# Mutating a nanobody against a bacteriophage HK97-gp10 tail component

The target is the bacteriophage HK97-gp10 tail component from Streptacidiphilus.

Target sequence: MAFAYTFDLTRTEIEELLASASNFSGLFGGLKKKILASASARIAERNEGKVTVELSETGIRLTDDRGVRDMVWAKVHYVVERPGLWTTQDVEHGAAILPASAVPEEDRAALAEQLRAWVGGKYTVRDGGVGR

Starting nanobody, numbered sequentially along the chain: QVQLVESGGGLVQPRGSLRLSCAASGFIDSIDFMSWYRQAPGKEREMVSTINIRDGRTNYSDSVKGRFTISRDNAKNTVYLHMNSLKPEDTAVYYCNAYNLFGSPWGQGTQVTVSS

Here is the predicted structure of the unmutated complex.
């Protein structure tokens, strides 16, 4: 089974997604803001703008105006389902994201189930996951 | 910001045992996974073992299954790699890695040498 989705996010929208996905209880607001800004800049470098994401049994392929990132599941370190997005990373390609807003709500349970089947113990849900 | 310090490497005889440690400091509540990788001379860095910090689930590469065990001491924010039945092909620099939403820092590495 394969899935394909497209998103088109600004740096500000990526920062909002990461803020919503993060639980910083116990941190000062200034430190939280610095951490979010740094992460947002790093993630936006590879994920800002129009990105097409294809997921299959072999891995995840991200295509945009910067090129193609092919991340095979054998090299993917983990897949984390977070509030509002999925995140993943491998050694070579850095962080990749898939915002839940790019995935029709009726597809989300099937996508999560299939991702768990492909990556096994490398799949985890943080803070309730995408939820809705 | 998360910092990782590995320790416990050394020279060991074949079929011997060794325990590596990786102490995490900084914003450790953000960590989702901690892992051990290794890199032998002239080879690519490869995954050895991973532990999900949230639920304790572990994964191992086929080359180490049954011989190596990853574990975590939550009170010390430390992850261990217990290596048993060591072989010369286990000789490598072993690196600790942590992942959170904000980055994927590495330690500086610790050398493990299994004598022939």
């Amino acid at each position: 089974m394969a899935f394909a989705y497209t998103f088109d996010l600004t740096r500000t929208e990526i920062e909002e997604l990461l803020a919503s996905a993060s639980n910083f209880s116990g941190l000062f607001g200034g430190l939280k803001k610095k951490i979010l800004a740094s992460a947002s800049a790093r993630i936006a470098e590879r994920n800002e703008g129009k990105v097409t994401v294809e997921l299959s049994e072999t891995g995840i392929r991200l295509t945009d105006d910067r090129g193609v990132r092919d991340m095979v599941w054998a090299k993917v370190h983990y897949v984390v389902e977070r509030p509002g997005l999925w995140t993943t990373q491998d050694v070579e390609h850095g962080a990749a994201i898939l915002p839940a807003s790019a995935v029709p709500e009726e597809d989300r349970a099937a996508l999560a189930e299939q991702l768990r089947a492909w990556v096994g113990g490398k799949y985890t849900v943080r803070d309730g996951g995408v939820g809705r | 910001q998360v910092q990782l310090v590995e320790s416990g490497g050394g020279l060991v005889q074949p079929r011997g045992s060794l325990r590596l440690s990786c102490a995490a400091s900084g914003f450790i509540d953000s960590i989702d996974f901690m892992s051990w990788y290794r890199q032998a001379p002239g080879k690519e860095r490869e995954m050895v073992s991973t532990i999900n910090i949230r639920d304790g689930r572990t994964n191992y590469s086929d080359s180490v299954k049954g011989r190596f065990t990853i574990s975590r001491d939550n009170a010390k924010n430390t992850v261990y790699l217990h290596m048993n039945s060591l072989k010369p092909e286990d000789t490598a620099v072993y690196y600790c890695n942590a992942y959170n939403l904000f980055g994927s820092p590495w330690g500086q590495g610790t050398q493990v040498t299994v004598s022939s």

Every structure and outcome here reflects how a prediction model sees the interface, and none comes from an experiment.

## D29E and T50F

The first design combines D29E in CDR1 with T50F in CDR2, and its predicted binding is stronger than that of the starting nanobody. The binder's Glu29 keeps the backbone hydrogen bond that Asp29 makes to target Arg126. Position 50 changes more: threonine has no consistent partner, whereas phenylalanine rests against the target's Tyr78, Gly121 and Lys122.

An aromatic ring reaching previously unused surface is the likelier source of the gain, although neither mutation is tested alone. Both are carried forward in what becomes the working design.

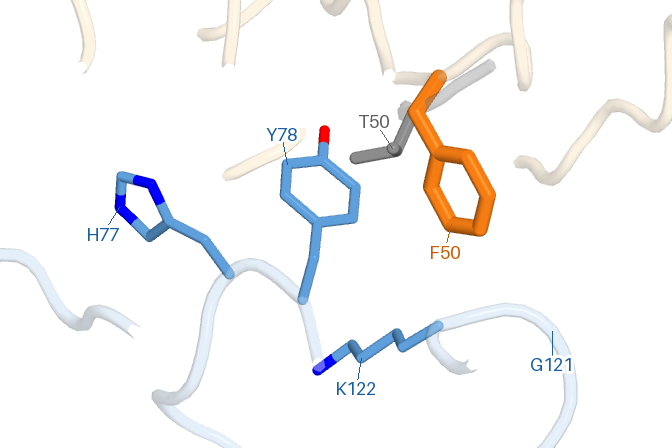
T50F near target His77, Tyr78, Gly121 and Lys122, with the old side chain in gray, the new one in orange and target residues in blue. Each close-up shows one of several predicted models, with close polar atoms joined by dashes; only those that persist from model to model count as bonds in the text.

## L101Y

With L101Y in CDR3, predicted affinity decreases. The binder's Leu101 sits among target Leu18, Arg82 and Thr87. Tyrosine keeps those neighbors and also reaches Ser22, so lost contacts cannot explain the result. Its rigid ring and polar tip may simply fit this spot less well than leucine does. The working design keeps Leu101.

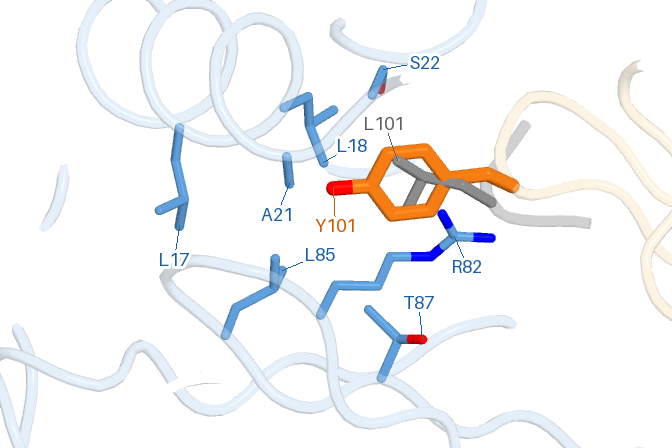
L101Y among target residues including Leu18, Ser22, Arg82 and Thr87.

## L101D

L101D puts an acid at the same position, and the design is inferior by the score. Aspartate stays against target Arg82 and forms salt bridges with it and Arg126, but gives up Leu18 and Thr87. Elsewhere, binder Glu44 pairs with target Lys75 and binder Trp106 meets target Val91, while binder Glu29 loses its backbone hydrogen bond to Arg126.

The added charge pairs apparently do not repay the loss of leucine's nonpolar packing, and the mutation is dropped.

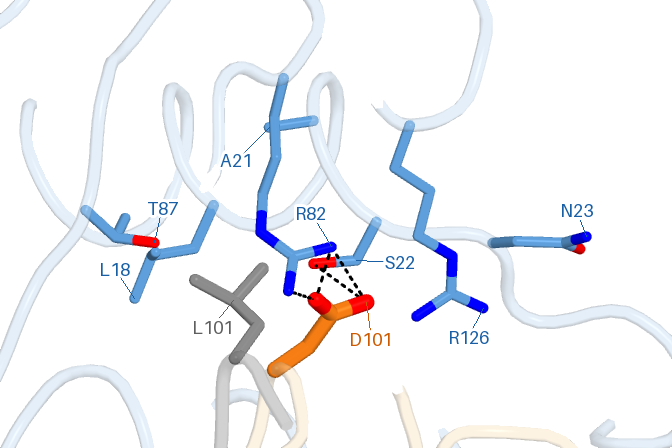
L101D with nearby target residues, including Leu18, Arg82, Thr87 and Arg126.

## F102I

Predicted binding is weaker with F102I, one step along CDR3. The binder's Phe102 lies against target Ser22, Phe24, Ile35 and Ala39. Isoleucine holds on to only Phe24 and Ile35 from that group, though it makes a backbone hydrogen bond to Arg42. Next door, binder Leu101 trades target Thr87 for Ala21 and Ser22.

This largely hydrophobic patch seems to need the breadth of a ring, so Phe102 stays.

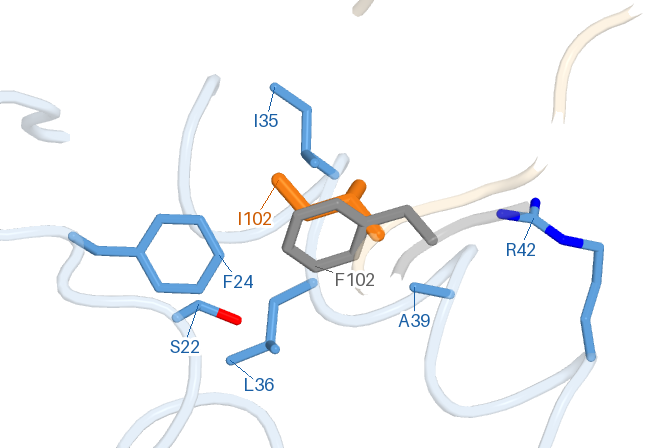
F102I beside target Ser22, Phe24, Ile35, Leu36, Ala39 and Arg42.

## N52Q

The CDR2 mutation N52Q makes predicted affinity decrease sharply. In the working design, binder Asn52 hydrogen bonds to target Thr124. With glutamine, the nanobody can no longer be placed reliably on the target. The amide group is the same but sits one carbon farther out, which suggests that reach matters here as much as chemistry. Asn52 is retained.

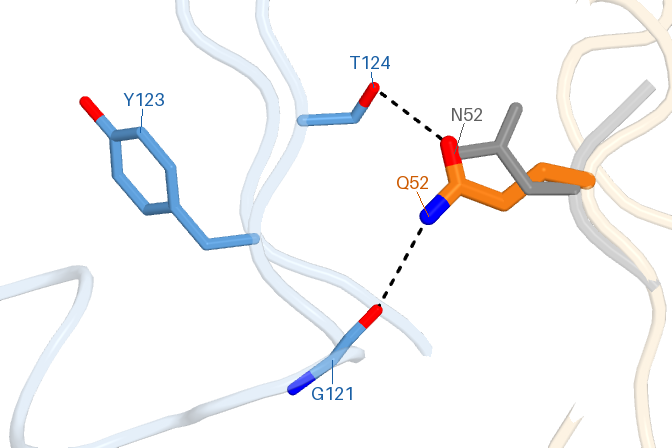
N52Q with target Gly121, Tyr123 and Thr124.

## N100E

A design carrying N100E in CDR3 is inferior by the score. The binder's Asn100 only grazes target Arg82. Glutamate could in principle pair with that arginine, but it merely brushes Arg82 and Gln89, with no salt bridge. The contacts say little about the decline, though a charge left unpaired beside the interface may be costly. The working design is unchanged.

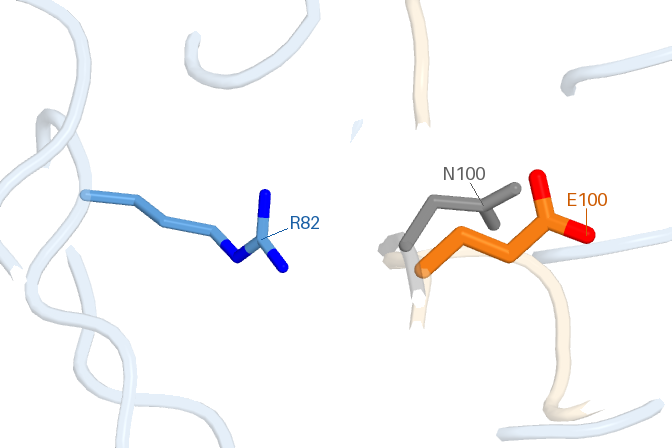
N100E and the target's Arg82.

## N100T

N100T places threonine there instead, and predicted affinity increases. Even the faint contact with target Arg82 goes, leaving binder Thr100 without a stable partner. Meanwhile, binder Gln1 settles against target Ile35, and binder Arg54 stops leaning on target Arg126.

No direct contact accounts for the gain. One possibility is that the small, branched side chain helps shape the loop that presents the binder's Leu101 and Phe102. N100T joins the working design.

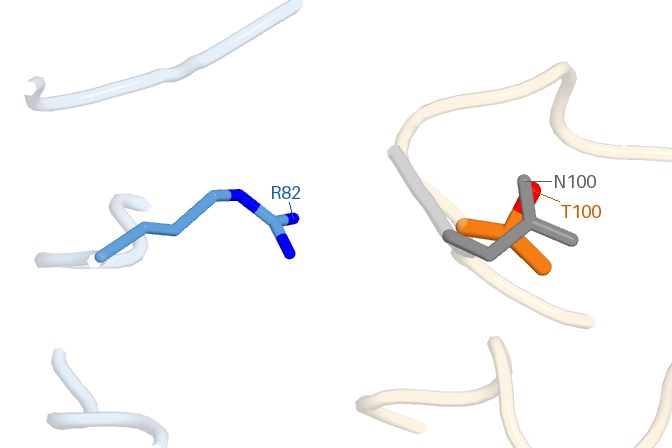
N100T and the target's Arg82.

## S35I

With S35I in CDR1, predicted binding is far weaker. The binder's Ser35 lightly touches target Tyr78, but the isoleucine version docks differently, with the new side chain against target Leu31. That contact belongs to another arrangement and is no addition to the existing interface. There is probably too little room for a bulky residue in the original one, and serine stays.

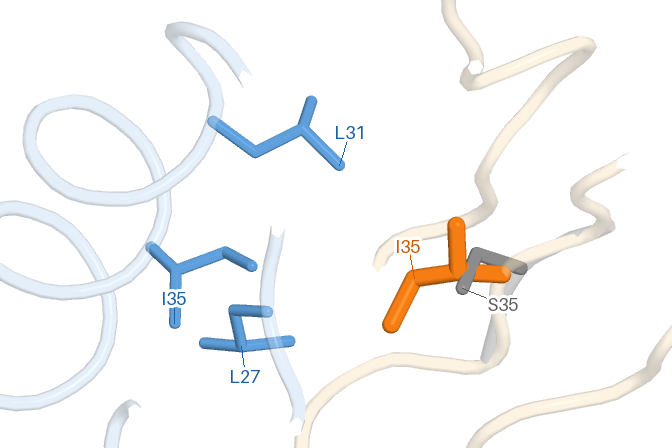
S35I near target Leu27, Leu31 and Ile35, with the old binder laid onto the new pose.

## R57D

R57D reverses a charge in CDR2, giving a design that is far inferior by the score. Binder Arg57 hydrogen bonds to the backbone of target Tyr123. After the mutation, the nanobody sits differently and Asp57 just skims target Lys34.

Aspartate has neither arginine's length nor its hydrogen bond donors, which may be why the original arrangement is lost. The working design keeps Arg57.

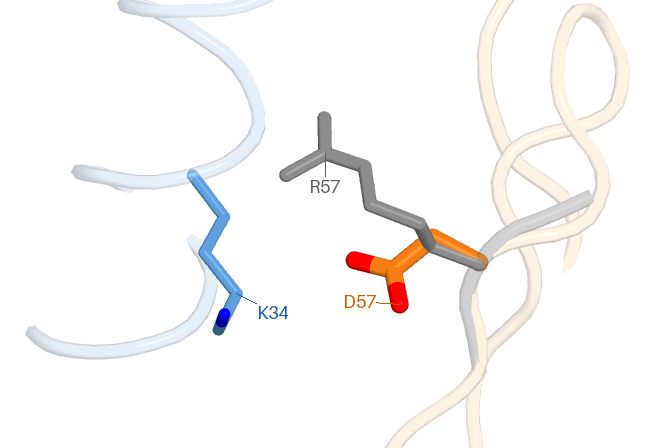
R57D and target Lys34, with the old binder overlaid on the new pose.

## D32N

Predicted affinity decreases steeply with D32N in CDR1. The binder's Asp32 nestles against target Val80 and forms salt bridges with Arg82 and Arg126. Asparagine is almost the same size but neutral, and it yields no trustworthy model of the complex. Because shape changes so little, the negative charge looks like the essential feature. The mutation is discarded.

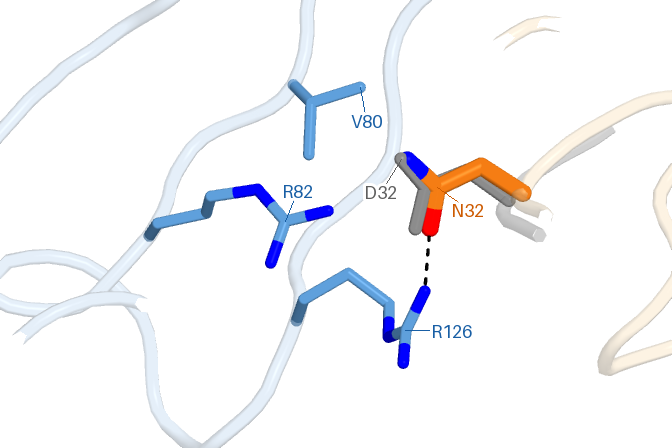
D32N with target Val80, Arg82 and Arg126.

## R54I

The design with R54I in CDR2 is superior by the score. Binder Arg54 holds a positive charge close to that of target Arg126, whereas isoleucine packs against the same residue. A backbone hydrogen bond to Arg126 also shifts from the binder's Ser30 to its Ile31.

The mutation plausibly relieves repulsion while offering a nonpolar surface to the arginine's long side chain. R54I is carried forward.

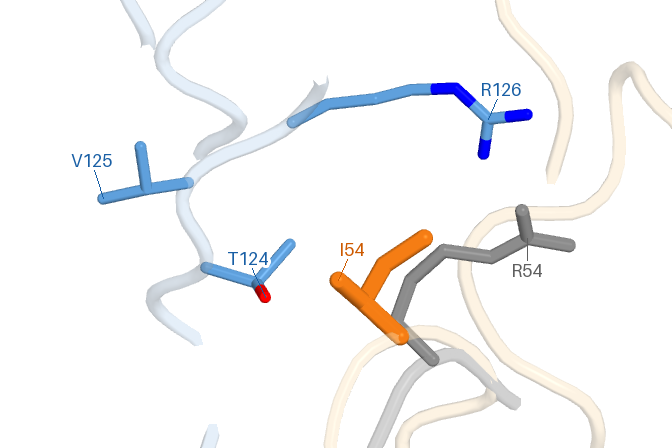
R54I alongside target Thr124, Val125 and Arg126.

## F33W

F33W enlarges an aromatic residue in CDR1, and predicted binding becomes much weaker. The binder's Phe33 contacts target Tyr78, Lys122 and Thr124. Tryptophan keeps Tyr78 and Lys122 but loses Thr124, and binder Phe50 comes away from target Gly121.

Since the binder's rings at positions 33 and 50 share a patch of the target, enlarging one may unsettle both. Phe33 remains.

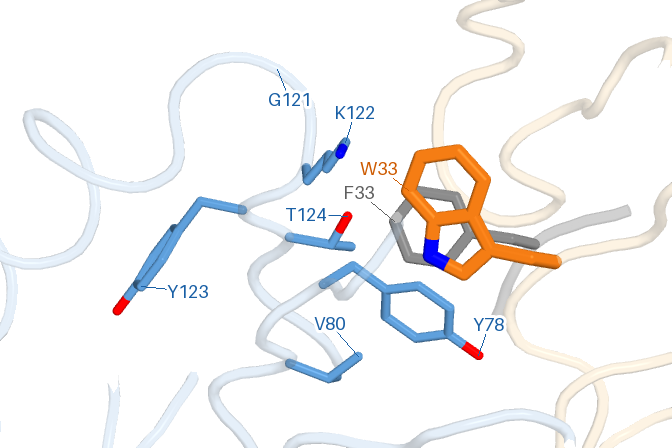
F33W among target residues including Tyr78, Gly121, Lys122 and Thr124.

## D32I

Back at position 32, D32I is far inferior by the score. Isoleucine might suit target Val80, but it cannot replace aspartate's salt bridges to Arg82 and Arg126, and the prediction settles on no convincing placement. As with D32N, removing the charge seems to remove an anchor. The working design keeps its aspartate.

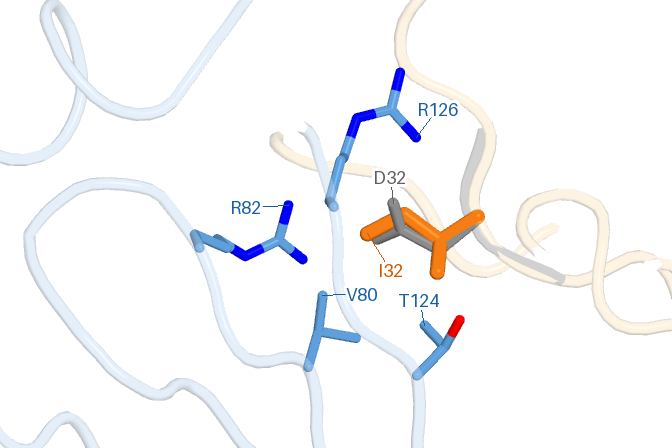
D32I near target Val80, Arg82, Thr124 and Arg126, with the variant laid onto the earlier design's pose.

## I54Q and T100H

When I54Q and T100H are made together, predicted affinity decreases. Locally, little changes: binder Gln54 lies against target Arg126 as isoleucine does, and binder His100 has the same glancing contact with target Gln89 that threonine has in the working design. However, binder Leu101 loses its backbone hydrogen bond to target Arg42, and the one to Arg126 moves from binder Ile31 back to Ser30.

Small shifts in either loop could be responsible, so neither mutation can be singled out. Both are left behind.

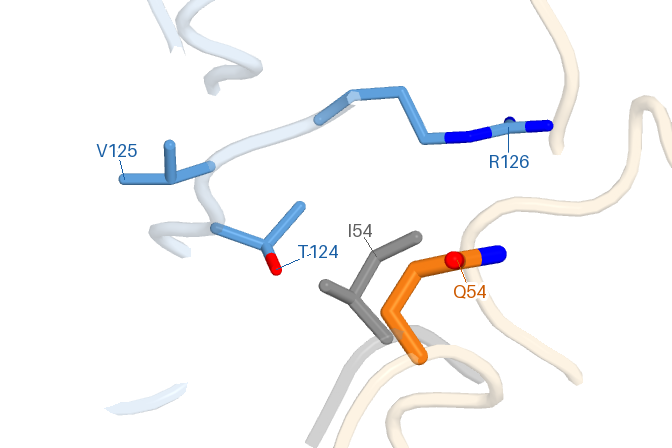
I54Q beside target Thr124, Val125 and Arg126.

## F33N and N52Y

Pairing F33N with N52Y makes predicted binding far weaker. In the working design, binder Phe33 covers target Tyr78, Lys122 and Thr124, while binder Asn52 hydrogen bonds to Thr124. The double mutant has no dependable docked structure to compare.

Either mutation could do the damage, given how F33W and N52Q fare. A ring and an amide apparently cannot just trade places, and neither change is kept.

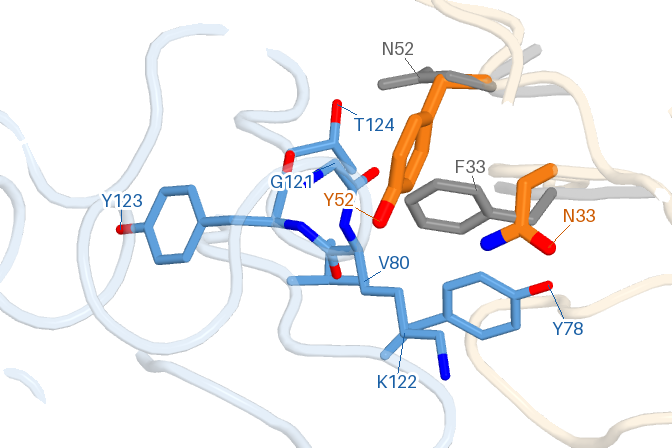
F33N and N52Y near target Tyr78, Lys122 and Thr124, with the variant overlaid on the earlier design's pose.

## D32E

D32E lengthens the acidic side chain, and predicted affinity decreases. Binder Glu32 preserves the contact with target Val80 and the salt bridges to Arg82 and Arg126, and it also presses against Arg126. A backbone hydrogen bond to that arginine passes from binder Ile31 to Ser30, and binder Phe102 loses touch with target Ser22.

The setback is smaller than with asparagine or isoleucine, suggesting that charge matters most and length refines the fit. Asp32 stays.

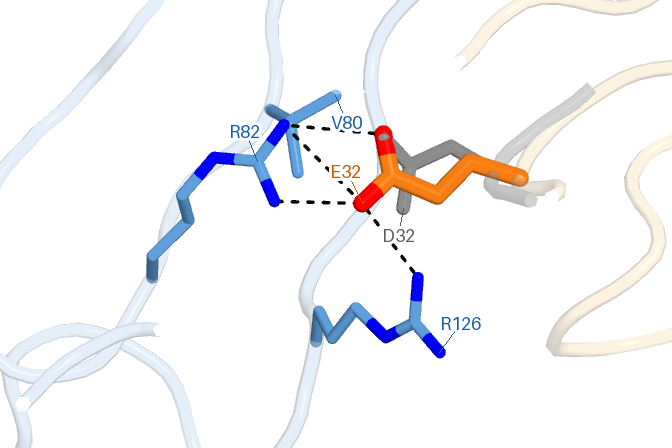
D32E with target Val80, Arg82 and Arg126.

## I31F and L101V

The combination of I31F and L101V is inferior by the score. Binder Phe31 makes the same backbone hydrogen bond to target Arg126 as isoleucine. Binder Val101 keeps only target Arg82, losing Leu18, Thr87 and the backbone hydrogen bond to Arg42. Binder Phe102 picks up a backbone bond to Arg42 and a contact with target Leu36, binder Tyr99 gains target Val80, and binder Phe27 loses target Phe24.

Valine is probably too short to fill leucine's place, though I31F may also contribute. Neither mutation is adopted.

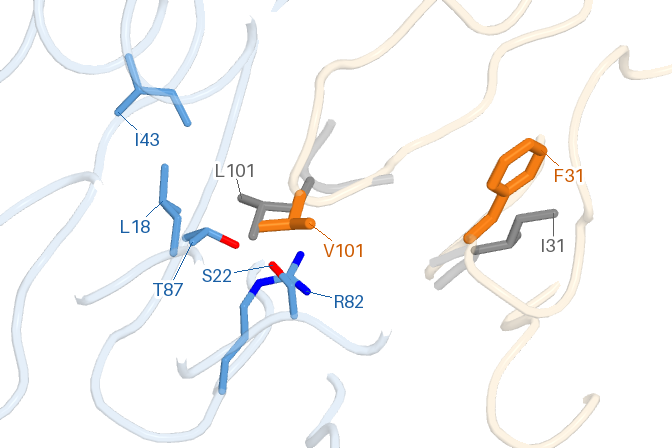
L101V, from the design that also carries I31F, with target Leu18, Ser22, Ile43, Arg82 and Thr87.

## The final design: D29E, T50F, R54I and N100T

The best design overall carries D29E, T50F, R54I and N100T. Its predicted binding is far stronger than that of the starting nanobody, and its interface is modelled with confidence.

Final sequence: QVQLVESGGGLVQPRGSLRLSCAASGFIESIDFMSWYRQAPGKEREMVSFINIIDGRTNYSDSVKGRFTISRDNAKNTVYLHMNSLKPEDTAVYYCNAYTLFGSPWGQGTQVTVSS

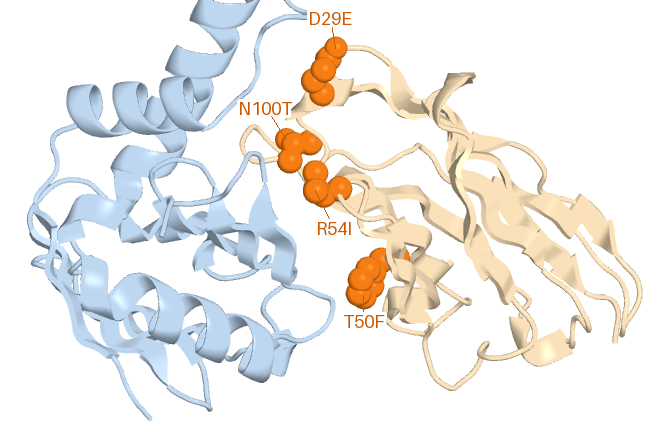
The whole final complex, with the target in pale blue, the binder in pale orange and side chains that differ from the start as orange spheres.

## What this target wants from a binder

The predictions favor a short acid at binder position 32, facing target Arg82 and Arg126. Nearby, they prefer nonpolar isoleucine to a positive charge at binder position 54, while the binder's Glu29 and Ile31 hold Arg126 through backbone hydrogen bonds.

Around target Tyr78 and Lys122, they favor phenylalanine at binder position 33 and probably at 50. The supporting binder residues are a small Ser35, an Asn52 that reaches target Thr124, and Arg57. That arginine is preferred to aspartate, although in the final model it lies near the like charge of target Arg116.

In CDR3, the favored pair is Leu101, against target Leu18, Arg82 and Thr87, and Phe102, across target Ser22, Phe24, Ile35 and Ala39. Threonine does best among the residues tried at binder position 100, despite little direct contact. The binder's Gln1, Phe27, Tyr99 and Ser104 complete the modelled interface, but their preferences are untested.

The predictions argue most strongly against neutralizing binder position 32, enlarging 33, 35 or 52, and reversing the charge at 57. They also discourage trading away the hydrophobic fit at 101 and 102, even for new salt bridges or hydrogen bonds.